# Fitting a nanobody to an arginase-family protein

Our target is an arginase/agmatinase/formiminoglutamase from Tepidanaerobacter: MDFGVNIIKTDNSLDYQKKLLEEADTIIDLTSYKGLRFCSYSKILDEISNKLRKLSLGICFLGSGDFHHLSFSLISNISVKPILLLIDYHADMYETFPDMISCGSWAMQALKEEKVRKCIVVGVDAKDPAINKFKFQDEYVTFFPINIPQKLMIPKVLDELSKSQDPIYISIDKDVLCKEDAATGWEQGLMHLDELLELLLHIKKTGKVIGVDVCGEWVLPIDEIMFSIQDRYSMQLNQIANVKILERMLH

Our starting nanobody, numbered sequentially like the target: ELQLVESGGGLVQAGGSLTVSCAASGDILYSDDVGWSRQAPGKERELVAEIVRKRHKDYADTVKGRFTISRDNAKNTLYLQMNSLKPEDTAMYYCAAFRKEDYGRILFHWGQGTQVTVSG

Co-folded model of the target and the binder:
Amino acid sequence: MDFGVNIIKTDNSLDYQKKLLEEADTIIDLTSYKGLRFCSYSKILDEISNKLRKLSLGICFLGSGDFHHLSFSLISNISVKPILLLIDYHADMYETFPDMISCGSWAMQALKEEKVRKCIVVGVDAKDPAINKFKFQDEYVTFFPINIPQKLMIPKVLDELSKSQDPIYISIDKDVLCKEDAATGWEQGLMHLDELLELLLHIKKTGKVIGVDVCGEWVLPIDEIMFSIQDRYSMQLNQIANVKILERMLH
Amino acid sequence: ELQLVESGGGLVQAGGSLTVSCAASGDILYSDDVGWSRQAPGKERELVAEIVRKRHKDYADTVKGRFTISRDNAKNTLYLQMNSLKPEDTAMYYCAAFRKEDYGRILFHWGQGTQVTVSG
Repeated sequence: MDFGVNIIKTDNSLDYQKKLLEEADTIIDLTSYKGLRFCSYSKILDEISNKLRKLSLGICFLGSGDFHHLSFSLISNISVKPILLLIDYHADMYETFPDMISCGSWAMQALKEEKVRKCIVVGVDAKDPAINKFKFQDEYVTFFPINIPQKLMIPKVLDELSKSQDPIYISIDKDVLCKEDAATGWEQGLMHLDELLELLLHIKKTGKVIGVDVCGEWVLPIDEIMFSIQDRYSMQLNQIANVKILERMLH
Repeated sequence: ELQLVESGGGLVQAGGSLTVSCAASGDILYSDDVGWSRQAPGKERELVAEIVRKRHKDYADTVKGRFTISRDNAKNTLYLQMNSLKPEDTAMYYCAAFRKEDYGRILFHWGQGTQVTVSG
């Protein structure tokens, strides 16, 4: 089975990451979809799922975290319900309007629609109210907040995954990373990139990973001539993270 | 309480023009994204026009070139100027605002709508 490297183009945030783009097998352009940022009608995400049905299982780069709900569209094409391993500073377990799915609600919606068997959230803000709200629903969601030391967290995550034979889908929001390792339009977490890569190594060794997606990018001006020094630094920081995540999942 | 209130709808002949307005209490219209949606009888609500990241305008293909979205900060009002109106533009028009909140939440506000009917 070929490991597919896919770019899901939502805006220009990935357009100048030349090292990442050189590795891409497929680019799917979604920039024609209006009203996709932050929140979308469920019907539009269903249309997107159909458009994405032909992608090879592998890794998908989704662009900004504003579009993280595209993970819902990708997961909807998986016939065997996976365990969702969400590596994110945010739980994405909040409500939104009926018939809509947001970048802050999509993981809850995937559970409600039985697109995933369980969600394991790693790196989340220890103060996130979702942790307490779902503390008695261990069958469906488990949290490993950022305040758990790395050497304790990895064995705990692996133990949780070992309770099932189900495949694993990994969704990574780079806002989980510390500000030295990624720069997104969202509040950055506290995980170091080396810690993320070590976690991914152990999860990959399970042999159960069937797909990965990655979001969390810097908002760039429309025209490259307008890029500031900060824009270029932030974009390059994110490219380094994207390429290292990709290399970890390839090898 | 904070609200979005649409106005300016009405009956207009095909080929005509109309401007609908969305007035807000408070700072709702300074949200990250604001826009107009519409719902025709028997159809689902669809996006018409939006201002994203506070400045970038985007339009549905069906209205591009005919409709213009704008925001007047002094009046705390969002506008949709509709030119060259067609019977298929007949719908209830809603304004909306979206903003980021703590813990990754997206806060949404919707108005009650204003009816636009294009005859002819």

All the structures and outcomes we discuss are computed predictions, not measurements.

## 1. Positions 32, 105 and 108

We begin with asparagine in place of the binder's Asp32, leucine in place of Arg105 and threonine in place of Phe108. Predicted binding is far weaker. The original residues rest against the target's Phe38, Tyr94 and Phe97, respectively. Disturbing these aromatic contacts may be costly, but the mutant cannot be placed reliably, so we cannot single out a swap. The starting design remains our reference, the best so far.

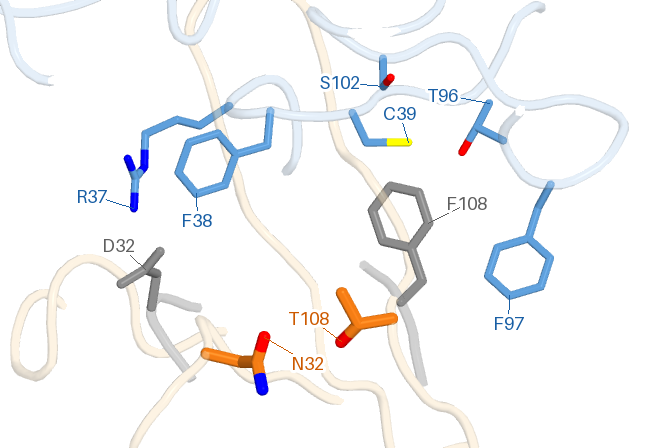
Thr108 and Asn32, overlaid on the earlier pose near target Phe97 and Phe38, with old side chains gray, new ones orange and target residues blue. In every panel, a dashed line is a polar contact in that particular model; a bond that most other predictions lack is treated as absent in the text.

## 2. Position 98

Next comes isoleucine in place of Phe98, in the binder's CDR3 loop. This is predicted to improve binding. Phenylalanine has no consistent partner, whereas isoleucine meets the target's Phe38, perhaps because its compact, branched shape fits better. The gain comes despite lost contacts with target Tyr41 and Gly35. This mutant becomes the reference.

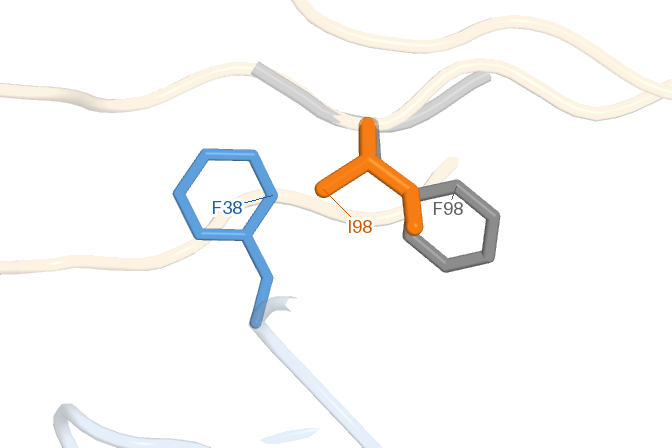
Isoleucine in place of Phe98, with target Phe38.

## 3. Positions 33, 100 and 104

Now take valine in place of both Asp33 and Lys100, and tryptophan in place of Gly104. Predicted affinity decreases sharply. The valines preserve packing but give up a salt bridge to target Arg37 and a hydrogen bond to the backbone of target Gly185. Tryptophan presses against the target's His90, Cys103 and Trp186, where glycine makes little contact. Its rigid bulk may fit poorly, though the lost polar bonds could also matter.

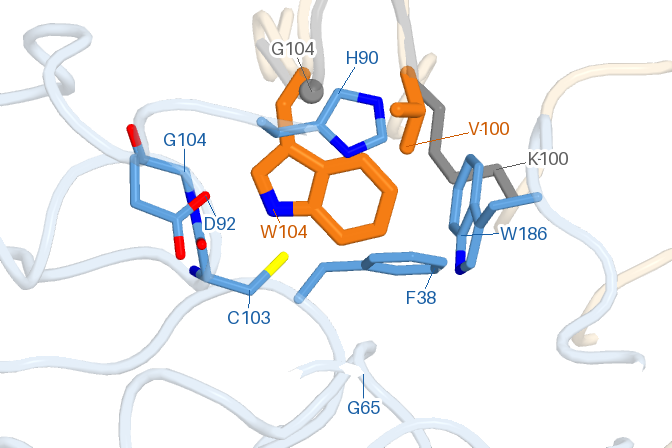
The Trp104 and Val100 swaps, with target Phe38, His90 and Trp186.

## 4. Positions 53, 104 and 105

What about leucine in place of Arg53, arginine in place of Gly104 and asparagine in place of Arg105? Predicted binding is about the same. Arg104 forms salt bridges with the target's Asp92, Asp173 and Asp175, while Leu53 forfeits those with Asp11 and Asp66. Asn105 still touches target Tyr94. Each swap may simply matter little, and we keep the reference.

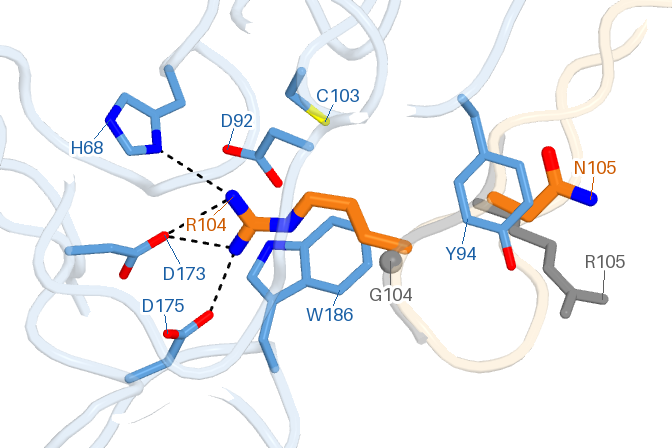
The Arg104 and Asn105 swaps, with target Asp92, Tyr94, Asp173 and Asp175.

## 5. Position 104

Here is arginine in place of Gly104 alone. It comes out level in the prediction, so we leave it behind. Arginine again reaches the target's aspartates, while the binder's Lys100 loses its hydrogen bond to target Gly185. Burying charges means stripping away their water, which may offset what the salt bridges offer.

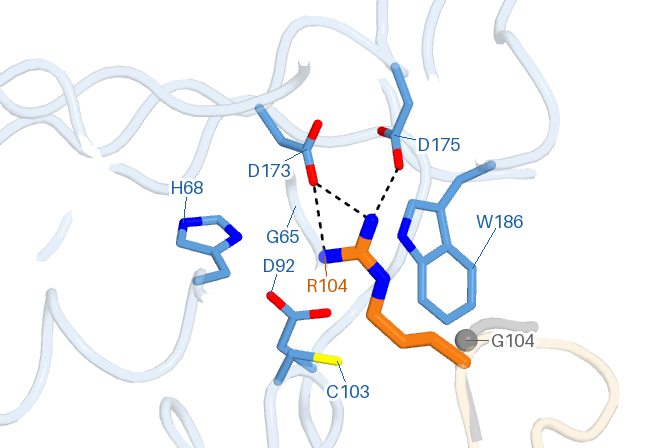
Arginine in place of Gly104, with target Asp92, Asp173 and Asp175.

## 6. Positions 33, 56 and 58

This mutant has valine in place of both Asp33 and His56, and tyrosine in place of Asp58. Together they are predicted to be harmless, with no gain. Salt bridges to the target's Arg37 and Lys34 disappear. Val56 now lies along target Val219, Leu220 and Pro221, and Tyr58 takes over the contact with Ile222. New packing may compensate for lost charge pairs. The reference stands.

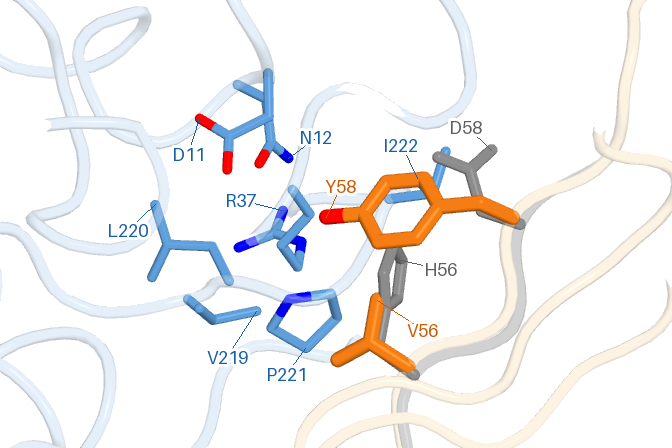
The Tyr58 and Val56 swaps near target Val219 through Ile222, with the old binder overlaid on the new pose.

## 7. Positions 50, 100 and 103

Consider tyrosine in place of Glu50, tryptophan in place of Lys100 and histidine in place of Tyr103. This mutant comes out far behind in the prediction. In the reference, Lys100 lies against target Phe38 and Trp186, Tyr103 against Tyr94 and Lys127 through Pro129, and Glu50 only grazes Gly35. The larger rings might crowd the interface, but without a dependable pose that remains a guess.

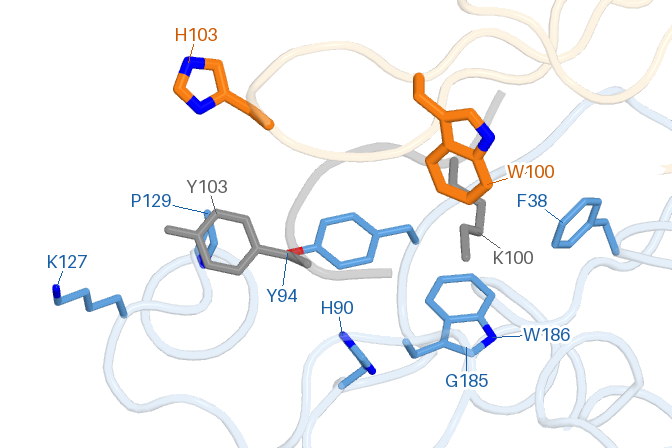
His103 and Trp100, overlaid on the earlier pose near target Phe38, Tyr94 and Trp186.

## 8. Positions 50, 59 and 106

We turn to lysine in place of Glu50, phenylalanine in place of Tyr59 and tyrosine in place of Ile106. The combination is predicted to be very harmful. Of the original residues, only Ile106 is well engaged, nestled against the target's Phe38, Ser102 and Cys103. Tyrosine may be too big there, or the charge reversal at 50 may hurt. The mutant's placement is too uncertain to tell.

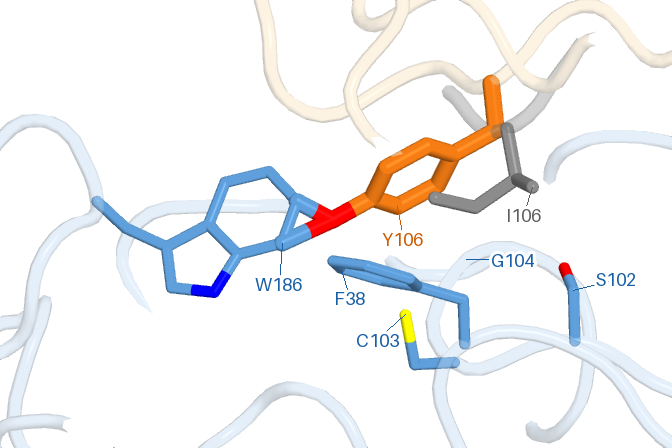
Tyrosine in place of Ile106, with target Phe38, Ser102 and Cys103.

## 9. Positions 103, 104 and 105

Now we have phenylalanine in place of Tyr103, glutamate in place of Gly104 and lysine in place of Arg105. Predicted binding is much weaker. Positions 103 and 105 keep their partners. Glu104 hydrogen bonds to target His90 but brings negative charge close to Asp88, Asp92, Asp173 and Asp175. Repulsion is our likeliest explanation, although the swap is not isolated.

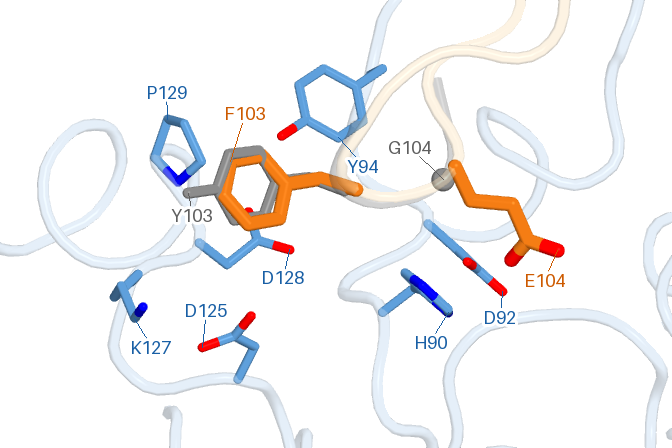
The Phe103 and Glu104 swaps, with target His90, Asp92 and Tyr94.

## 10. Position 105

Take asparagine in place of Arg105 by itself. Predicted affinity is essentially unchanged, and the reference stays. Either side chain leans on the target's Tyr94, which suggests that this contact needs neither arginine's length nor its charge.

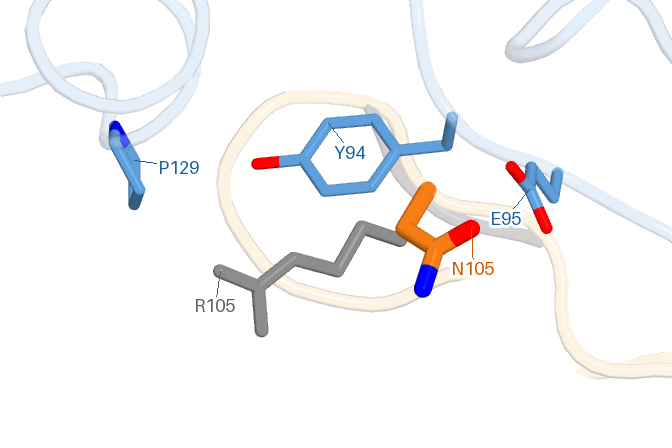
Asparagine in place of Arg105, with target Tyr94, Glu95 and Pro129.

## 11. Position 106

Next is valine in place of Ile106. The swap is predicted to be harmless. One carbon smaller, valine keeps the contact with target Ser102 but no longer reaches Phe38 or Cys103. Those contacts are apparently dispensable here, but with nothing gained, isoleucine stays.

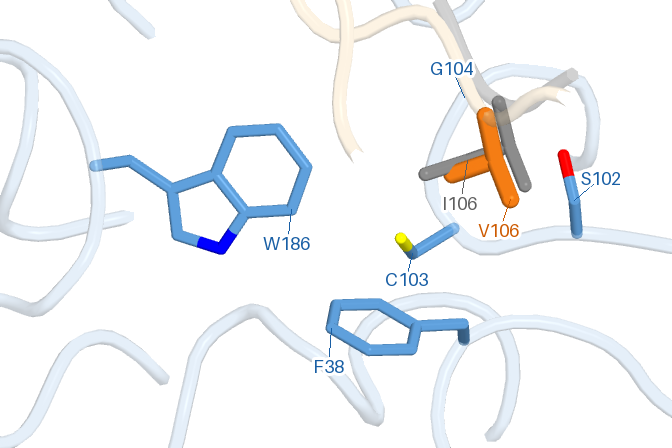
Valine in place of Ile106, with target Phe38, Ser102 and Cys103.

## 12. Positions 52, 56 and 108

This mutant carries isoleucine in place of both Val52 and Phe108, and glutamate in place of His56. Predicted affinity increases. Phe108 has no stable contact in the reference, whereas Ile108 settles against the target's Cys39 and Met100. Ile52 and Glu56 merely brush target Arg37 and Ile222. Elsewhere, binder Arg45 regains target Tyr41, and binder Arg53 loses its bridge to Asp66. The new hydrophobic packing is a plausible cause, but credit belongs to all three swaps together, and they enter the reference.

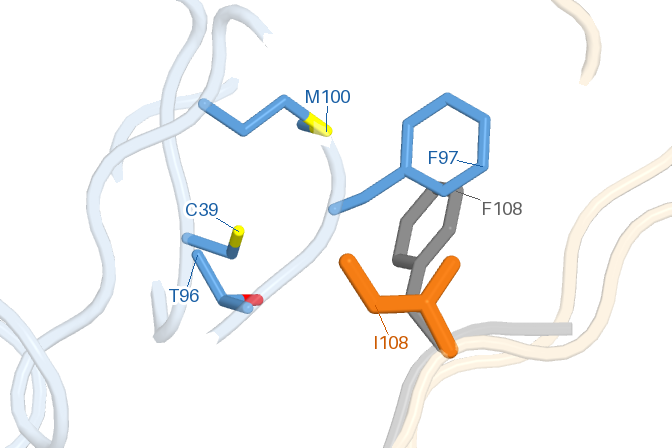
Isoleucine in place of Phe108, with target Cys39, Phe97 and Met100.

## 13. Position 103

What about asparagine in place of Tyr103? It is predicted to impair binding. Tyrosine spans the target's Tyr94, Lys127, Asp128 and Pro129, while asparagine reaches only Tyr94. A small amide seems unable to replace the broad ring, even with a new backbone hydrogen bond from binder Asp102 to target His90.

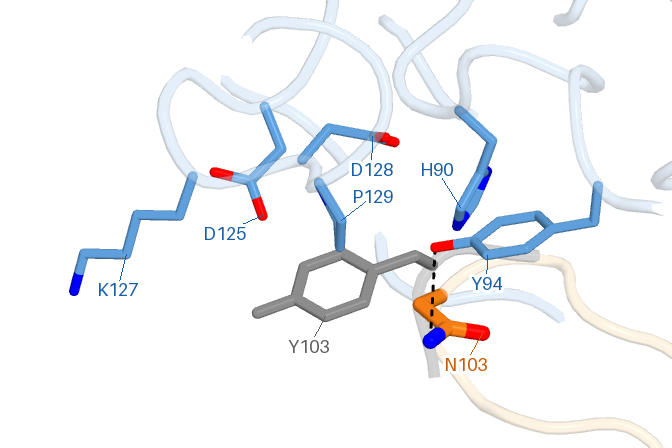
Asparagine in place of Tyr103, with target Tyr94, Lys127, Asp128 and Pro129.

## 14. Positions 33, 53 and 100

Here we have valine in place of Asp33 and isoleucine in place of both Arg53 and Lys100. Predicted binding holds about steady, and the reference is unchanged. Salt bridges to target Arg37 and Asp11 vanish, as does the hydrogen bond to Gly185, and Ile53 has no lasting partner. Yet Val33 and Ile100 still cover target Phe38, and Ile100 retains Trp186. Packing may matter more here than polar bonds.

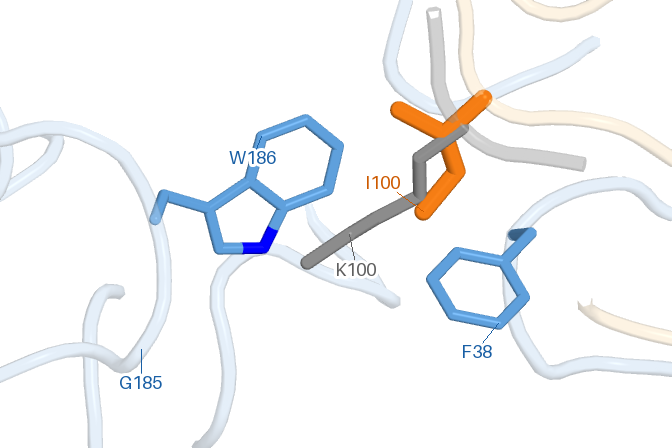
Isoleucine in place of Lys100, with target Phe38, Gly185 and Trp186.

## 15. Position 104

Now consider glutamine in place of Gly104. It comes out behind in the prediction. Unlike glycine, it hydrogen bonds to target His90 and the backbone of Cys103, and sits against Trp186. Binder Lys100 loses its bond to Gly185, but that also happens harmlessly with Arg104, so the contacts do not explain the decline.

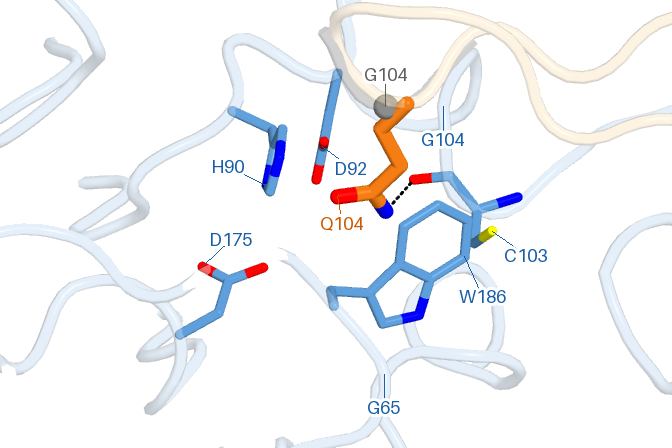
Glutamine in place of Gly104, with target His90, Cys103 and Trp186.

## What this target wants

Our best design is mutant 12, carrying Ile52, Glu56, Ile98 and Ile108, with a confidently modelled interface and far stronger predicted binding than the start: ELQLVESGGGLVQAGGSLTVSCAASGDILYSDDVGWSRQAPGKERELVAEIIRKREKDYADTVKGRFTISRDNAKNTLYLQMNSLKPEDTAMYYCAAIRKEDYGRILIHWGQGTQVTVSG

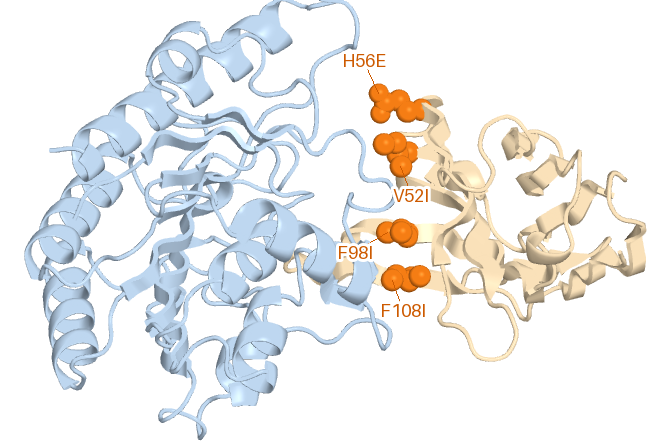
The final complex, with the target pale blue, the binder pale orange and side chains changed from the start as orange spheres.

The predictions favor a CDR3 that fits the target's aromatic and nonpolar surfaces. That means isoleucine at binder position 98 against Phe38, a broad ring at 103 against Tyr94 and Pro129, and probably isoleucine at 108 against Cys39 and Met100. Position 100 seems to suit a long or fairly bulky aliphatic chain beside Phe38 and Trp186, and 106 accepts isoleucine or valine. The charges at binder positions 33, 53, 58 and 105 appear negotiable.

At binder position 104, the predictions favor keeping glycine: arginine only matches it, and glutamine falls behind. They also discourage shrinking Tyr103 to asparagine. With less certainty, because those swaps come in combinations, they warn against an acid at 104, facing the target's aspartates, and against large rings at 100, 104 or 106.